Side-chain substitutions in a minibinder against an Ignavibacteria N-acetyltransferase

An arginine on a glycine-containing loop was the most distinctive residue of the site on the target, an N-acetyltransferase from Ignavibacteria. The binder was a helical miniprotein of 81 residues. All structures were predicted, and every outcome was computed from their interfaces rather than measured.

Target sequence: MEQKVKKEEKRFVIYTKEKEVYVEFQMRDETMDLDHTYTHPELRGKGLAALVVRAALEYAKENKFKVIPTCSYVRSFINKNEEYKTMVV

Starting binder sequence: SRFLRQHLSRRAIREIAEEFESYLRENPNPTEEQIENFAGEALADRVRGPEFDRVAEVLKRELKEYIRQGGTGNLYEILMQ

Computed backbone of the complex, before any changes:
Amino acid sequence: MEQKVKKEEKRFVIYTKEKEVYVEFQMRDETMDLDHTYTHPELRGKGLAALVVRAALEYAKENKFKVIPTCSYVRSFINKNEEYKTMVV
Amino acid sequence: SRFLRQHLSRRAIREIAEEFESYLRENPNPTEEQIENFAGEALADRVRGPEFDRVAEVLKRELKEYIRQGGTGNLYEILMQ
Repeated sequence: MEQKVKKEEKRFVIYTKEKEVYVEFQMRDETMDLDHTYTHPELRGKGLAALVVRAALEYAKENKFKVIPTCSYVRSFINKNEEYKTMVV
Repeated sequence: SRFLRQHLSRRAIREIAEEFESYLRENPNPTEEQIENFAGEALADRVRGPEFDRVAEVLKRELKEYIRQGGTGNLYEILMQ
């Protein structure tokens, strides 16, 4: 299934059937603090949280932002996807 | 699991159990990947700090065992053991 991640002011989100999966962020200068990840219970098991987190990290990489993985899910994701480790402050 | 109780409130464990039981009604034969995704997603805003991966691994193991035994017991009570 193809899912499209939308960037909003303070989150990366997938919408489906009025339900959401997202990762929230705050910008602090050139550092992106990824501080909250949410998956609606009906959307669980599909890997959508990983999609929104990856989209956020790719955006940070394209913009040369450093990342603070305040959300433990994001920290776990980066530990498993080591290409992003150099971005972490 | 004593470990789950050390890292999650009773309310969080009850919510996860209810959500997984509901998930199984819609998805009666989940793959291991689906269970792993569920576990991580259920914990994303409930566990802070470096223990996240250990909590997720314990939860994944408990959910797989629940399914292996037929998925018929009270999951909340099983997770609280």

That arginine, target Arg44, formed a salt bridge with binder Glu19 and lay against binder Phe38 and Glu41. The site also took in a target strand, His36 to Thr39, and a helical surface bearing Ser72, Tyr73 and Ser76. Each variant was made from the best design so far, the incumbent, and compared with it. All substitutions were in the binder.

Asp53 to Glu, in the fourth helix, ranked about level with the starting design, which remained the incumbent. The longer acid kept the hydrogen bond to target Ser76, packed against that residue and reached target Asn79 with another hydrogen bond. Polar contacts compete with water, which may explain why the addition brought no clear gain.

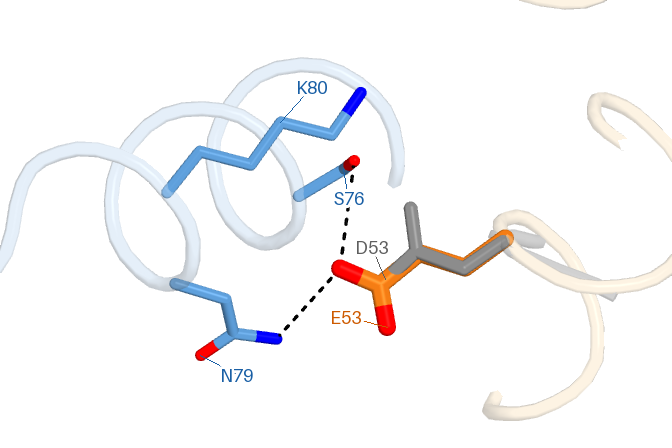
Asp53 to Glu, with the old side chain in gray, the new one in orange, and target Ser76, Asn79 and Lys80 in blue. Only one of the repeated predictions is pictured each time, with dashes for its possible hydrogen bonds; the text goes by what most predictions agree on, which may be fewer bonds.

Glu19 to Asp, Ala42 to Met and Arg46 to Glu together left predicted binding about the same and were not kept. In the second helix, Asp19 retained the salt bridge to target Arg44 but lost contact with target Pro41. In the third, Met42 packed against Arg44, which alanine had only grazed, while the loop substitution at 46 removed a positive charge near that arginine. Contacts elsewhere were both gained and lost, so opposing effects may have cancelled.

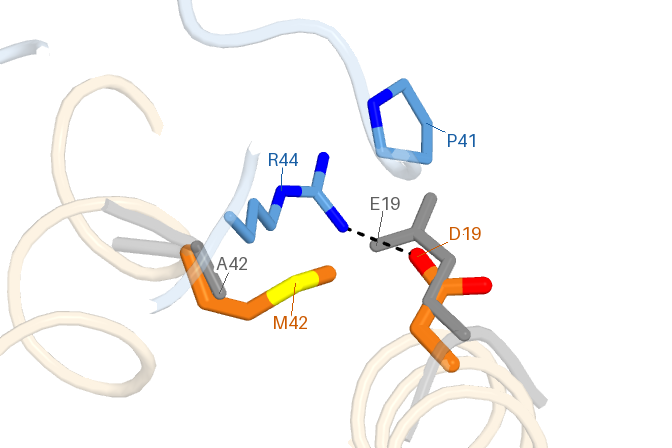
Glu19 to Asp and Ala42 to Met beside target Pro41 and Arg44.

A variant combining Glu41 to Asp, Ala44 to Met and Phe52 to Trp ranked far lower. In the third helix, Glu41 had hydrogen-bonded to the backbone of target Gly45, Leu48 and Ala49, whereas the shorter aspartate reached only Gly45 of these. Met44 spread further along the target strand, and Trp52 kept the partners of phenylalanine. The lost backbone bonds were a plausible cause, although either larger side chain could have contributed.

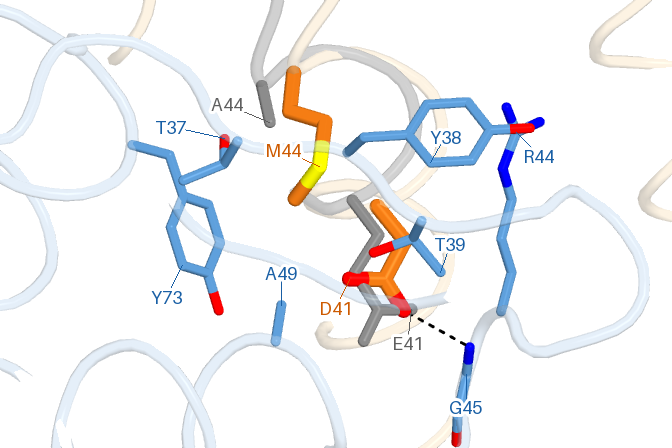
Glu41 to Asp and Ala44 to Met with target Thr37, Tyr38, Thr39, Arg44, Gly45, Ala49 and Tyr73.

Glu19 to Asp alone was predicted to boost binding, and this variant became the incumbent. Like glutamate, aspartate lay against target Pro41 and paired with target Arg44, so these contacts did not explain the gain. A shorter, less flexible acid might form the same salt bridge at a smaller cost in mobility. Its earlier companions at 42 and 46 had apparently masked the benefit.

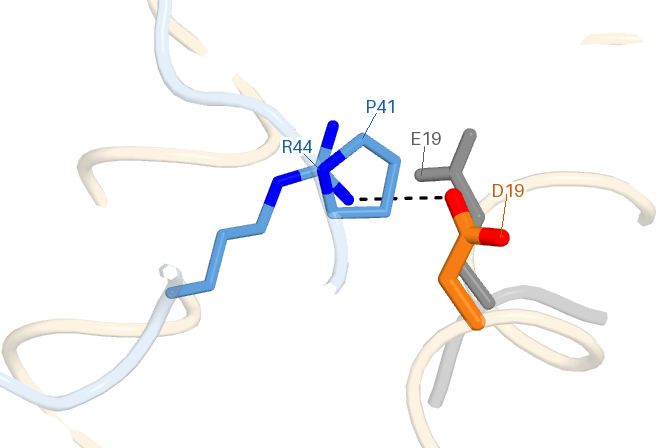
Glu19 to Asp next to target Pro41 and Arg44.

Val47 to Tyr, in the loop after the third helix, was about equal by the score and was not adopted. Both side chains only brushed target Ser72, suggesting that the ring found little to pack against. Hydrogen bonds appeared elsewhere, to target Gly45, Gly47 and Ser72, without a clear effect on the ranking.

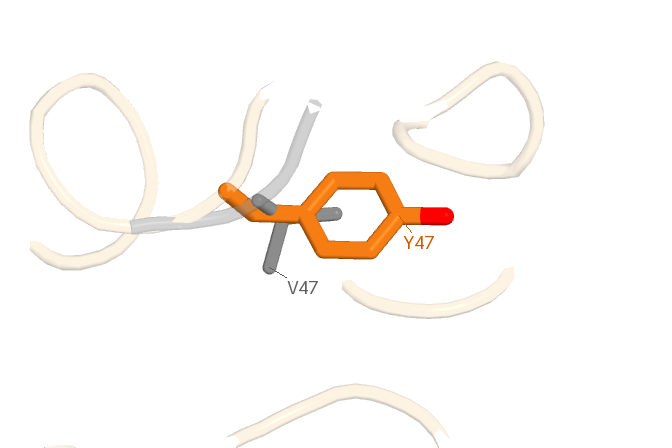
Val47 to Tyr, with no target residue near enough to be drawn.

Arg61 to Ala, in the fourth helix, was expected to leave affinity essentially unchanged, and the incumbent stood. Neither residue made a lasting contact with the target, consistent with a position outside the interface.

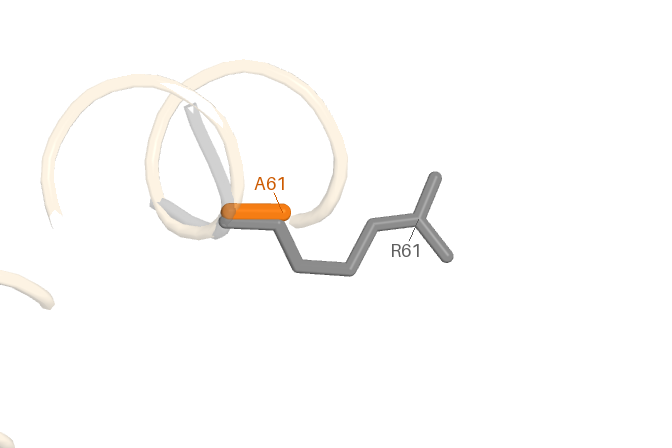
Arg61 to Ala, with no target residue within drawing range.

Phe52 to Leu, also in the fourth helix, was predicted to diminish binding. The ring had rested against target Ser72, Tyr73 and Ser76, and leucine no longer reached Ser76. Binder Ala44 also lost contact with target Thr37, and a backbone hydrogen bond to Ser72 shifted from binder Gly49 to Val47. A new salt bridge from binder Asp53 to target Lys80 did not make up the difference. The flat ring probably covered this helical surface better than a smaller, branched side chain.

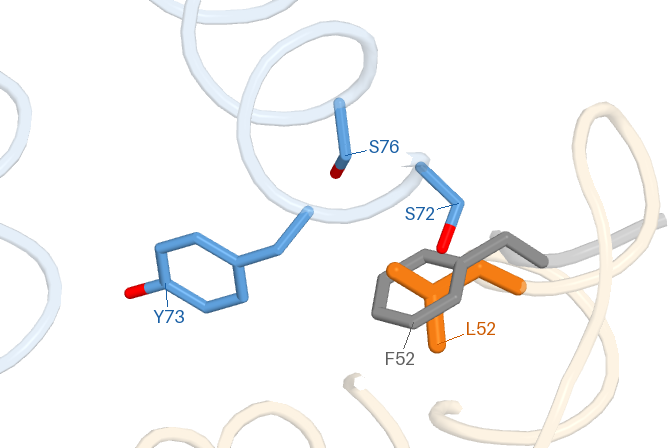
Phe52 to Leu against target Ser72, Tyr73 and Ser76.

With Asp19 to Gln, Phe38 to Met and Arg48 to Tyr, the design was inferior by the score. Neutral Gln19 stayed against target Pro41 but gave up the salt bridge to target Arg44. Met38, in the third helix, touched target Arg44 and Gly45, while loop residue 48 remained marginal. Loss of the charge pair offered a reasonable explanation, but could not be separated from removal of the ring at 38.

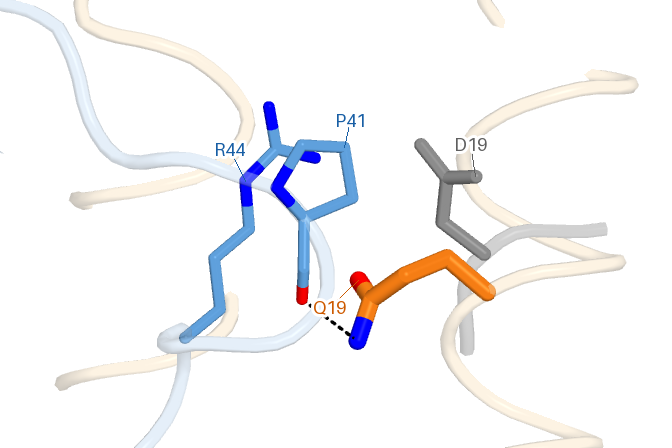
Asp19 to Gln with target Pro41 and Arg44.

The combination of Asn37 to Asp, Asp45 to Glu and Arg48 to His was expected to enhance affinity, and all three substitutions passed into the new incumbent. Asp37, in the third helix, still lay against target Gly45 and Gly47 and added a hydrogen bond to the Gly47 backbone, a natural partner for a carboxylate. In the binder loop, Asp45 had only skimmed the target strand, whereas the longer Glu45 hydrogen-bonded to His36 and packed against His36 and Tyr38. His48 stayed peripheral. Binder Tyr23 also gained contacts with target Arg44 and the Gly45 backbone, although binder Glu41 lost its bond to target Leu48. The contacts pointed to positions 37 and 45, but neither substitution was tested alone.

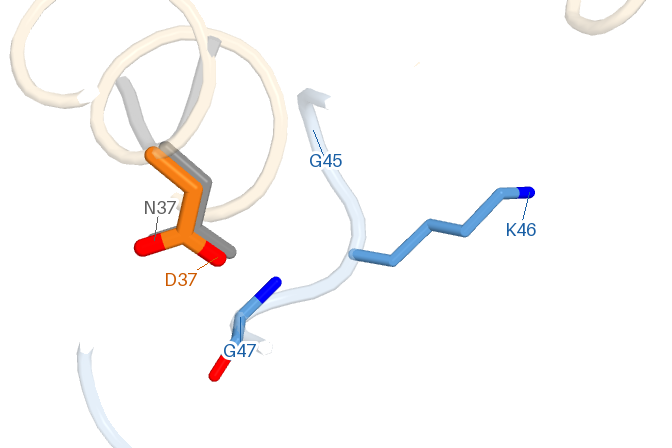
Asn37 to Asp beside target Gly45, Lys46 and Gly47.

Glu45 to Tyr, Gly49 to Ala and Phe52 to Trp together ranked far below this incumbent. Tyr45 still lay against target His36 and Tyr38, but its hydrogen bond went to target Arg44 instead of His36. Ala49 and Trp52 preserved the earlier contacts. Target Lys80 lost its salt bridge with binder Glu36 and now lay near binder Lys60. Charge repulsion or strain from the added bulk may have contributed, though no single cause was evident.

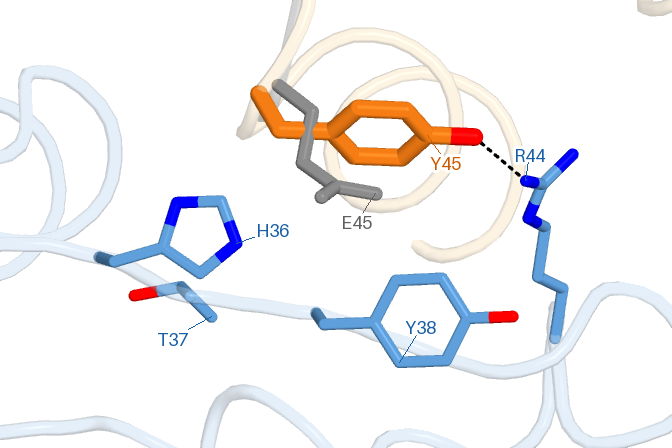
Glu45 to Tyr with target His36, Thr37, Tyr38 and Arg44.

Introducing Glu41 to Lys, Glu45 to Asn and Gly49 to Ser was predicted to diminish binding greatly. The original residues had engaged the target's Arg44 loop, strand and Ser72. The variant could not be placed reliably on the target, so its contacts were unknown. Charge reversal at 41 was chemically the most drastic of the changes.

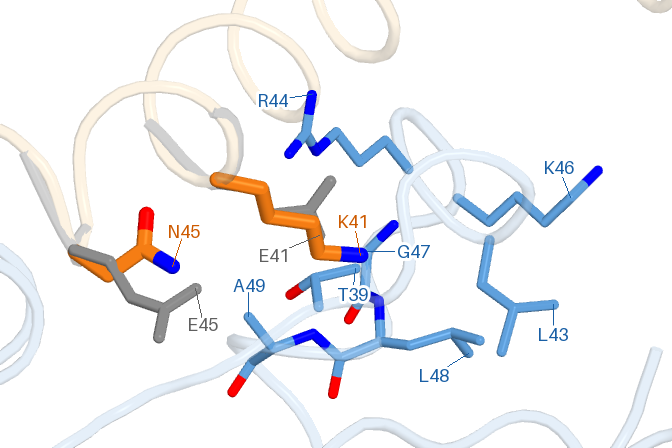
Glu41 to Lys and Glu45 to Asn, laid onto the earlier design's pose, near target Thr39, Arg44, Leu48 and Ala49.

A variant carrying Ala42 to Leu, Glu45 to Asn and Phe52 to Ala was far inferior by the score. Leu42 maintained contact with target Arg44, and Asn45 kept the hydrogen bond to target His36 but lost the packing along the strand. Ala52 left the target's Ser72, Tyr73 and Ser76 patch largely uncovered. This agreed with the leucine result at 52, although the losses along the strand and around the target loop may have mattered too.

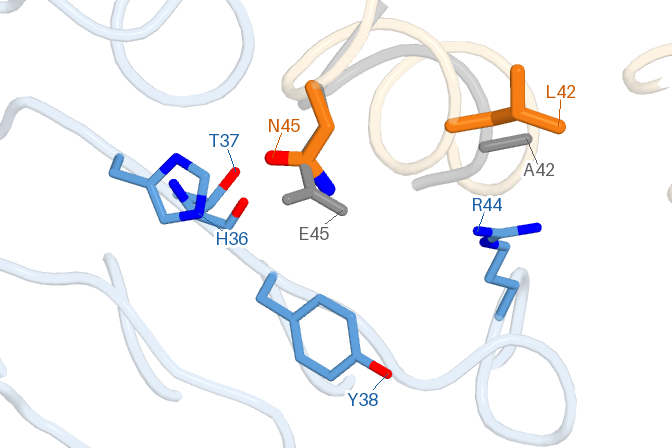
Glu45 to Asn and Ala42 to Leu beside target His36, Thr37, Tyr38 and Arg44.

Glu41 to Lys on its own was expected to reduce affinity sharply. Glutamate had fitted among target Thr39, Arg44 and Ala49 and hydrogen-bonded to the backbone of Gly45 and Ala49. With lysine, no dependable binding arrangement emerged. Backbone amides at the start of a helix, with an arginine nearby, typically favor a negative group, and lysine presumably could not satisfy them. This substitution was thus sufficient to account for the earlier result in which it had featured.

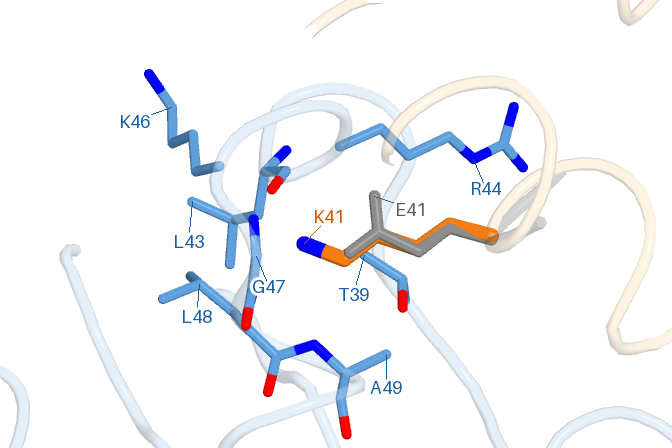
Glu41 to Lys, superimposed on the earlier design's pose, with target Thr39, Arg44, Gly47, Leu48 and Ala49.

Asp53 to Gly made little difference to the ranking and was not carried forward. The hydrogen bond to target Ser76 disappeared, leaving only a glancing contact. Since neither lengthening nor removing this side chain had mattered much, its polar contacts appeared dispensable.

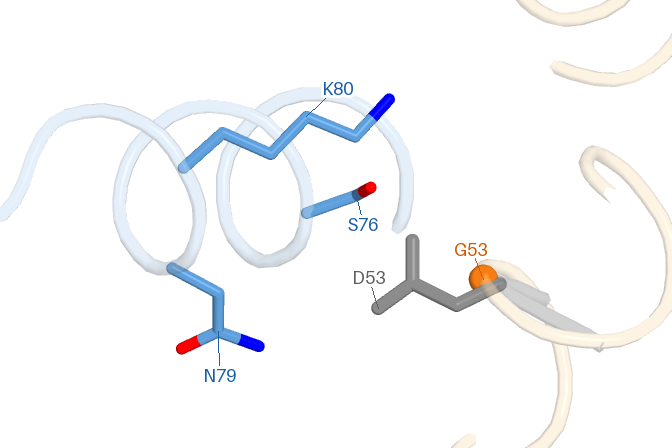
Asp53 to Gly opposite target Ser76, Asn79 and Lys80.

Phe38 to Gln ranked far lower than the incumbent. Phenylalanine had packed against target Arg44, whereas glutamine touched target Gly45 instead. Binder Tyr23 also lost its Arg44 contact and its hydrogen bond to Gly45, and binder Asp37 no longer packed against target Gly47. Aromatic rings pair well with arginine, and this one may also have held its neighbors in position against the loop.

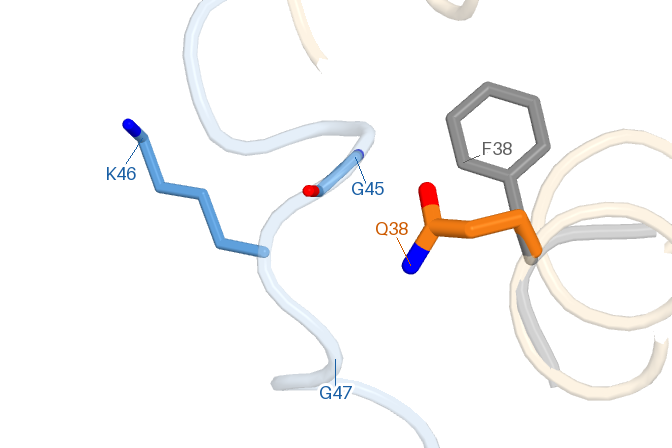
Phe38 to Gln, with the old binder laid onto the new pose, near target Gly45, Lys46 and Gly47.

Together, Phe38 to Gln, Ala44 to Trp and Phe52 to Tyr were predicted to diminish binding severely. The replaced residues had contacted target Arg44, Thr37 and the surface around Tyr73, but the new complex was too uncertain to interpret. Gln38 had already been damaging alone, so the effects of tryptophan and tyrosine remained unresolved.

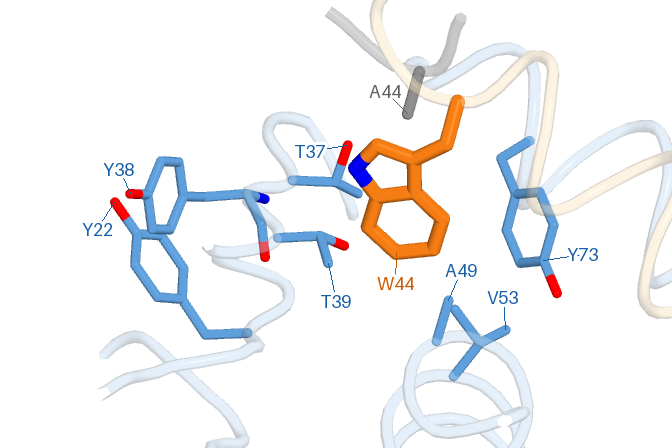
Ala44 to Trp among target Tyr22, Thr37, Tyr38, Thr39, Ala49, Val53 and Tyr73.

Ala44 to Tyr, in the third helix, proved far inferior by the score. The alanine methyl group had sat against target Thr37 and Tyr73. Tyrosine instead lay along target His36, Thr37 and Tyr38 and lost Tyr73, while binder Glu45 lost its packing against Tyr38. The ring was probably too large for the space alanine had occupied and intruded on that of its neighbor.

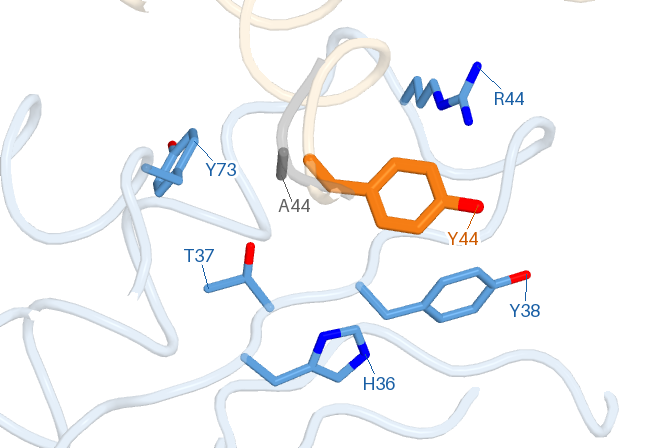
Ala44 to Tyr with target His36, Thr37, Tyr38, Arg44 and Tyr73.

Combining Asp19 to Thr, Glu41 to Gln and Glu45 to Arg was expected to reduce affinity greatly. The substitutions removed the acids that had engaged target Arg44, the nearby backbone and His36, and the prediction gave no trustworthy placement for the binder. This fitted a preference for negative charge around the loop, without showing which substitution mattered most.

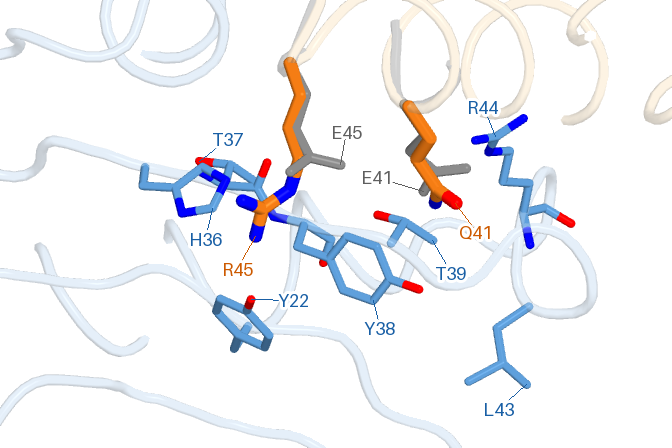
Glu41 to Gln and Glu45 to Arg, laid onto the earlier design's pose, near target His36, Thr37, Tyr38, Thr39 and Arg44.

The best design overall carried Glu19 to Asp, Asn37 to Asp, Asp45 to Glu and Arg48 to His. It ranked far higher than the starting design, and its interface was predicted with confidence.

Final binder sequence: SRFLRQHLSRRAIREIAEDFESYLRENPNPTEEQIEDFAGEALAERVHGPEFDRVAEVLKRELKEYIRQGGTGNLYEILMQ

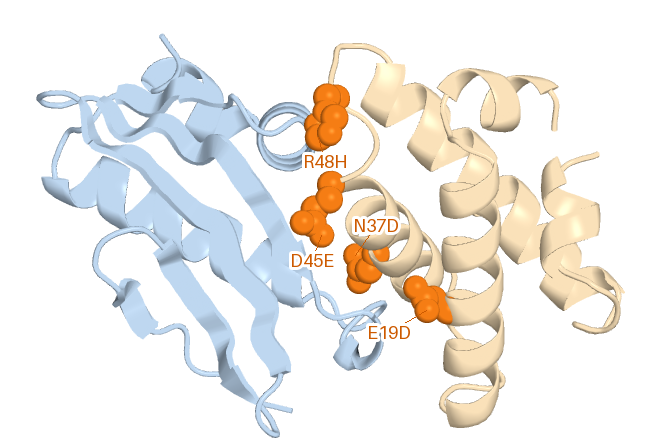
The whole final complex, with the target in pale blue, the binder in pale orange and the side chains that differ from the start as orange spheres.

Taken together, the predictions favored a binder that surrounded the target's Arg44 loop with acidic and aromatic side chains. Single substitutions supported glutamate at binder position 41 for the backbone hydrogen bonds, phenylalanine at 38 against the arginine, and aspartate at 19 for the salt bridge. They also supported a small residue at binder position 44, against target Thr37 and Tyr73, and phenylalanine at 52 across the target helix. Binder Asp37 at the loop backbone and Glu45 along the strand were favored only as part of a group with His48, while Tyr23 and Glu36 made contacts that were never tested directly.

The predictions disfavored lysine at 41, glutamine in place of the ring at 38, a bulky residue at 44 and a smaller one at 52. Aspartate or glutamine at 41 and larger rings at 52 appeared only in combinations, all of which ranked far lower. The substitutions tried at 47, 53 and 61 had little effect on predicted binding.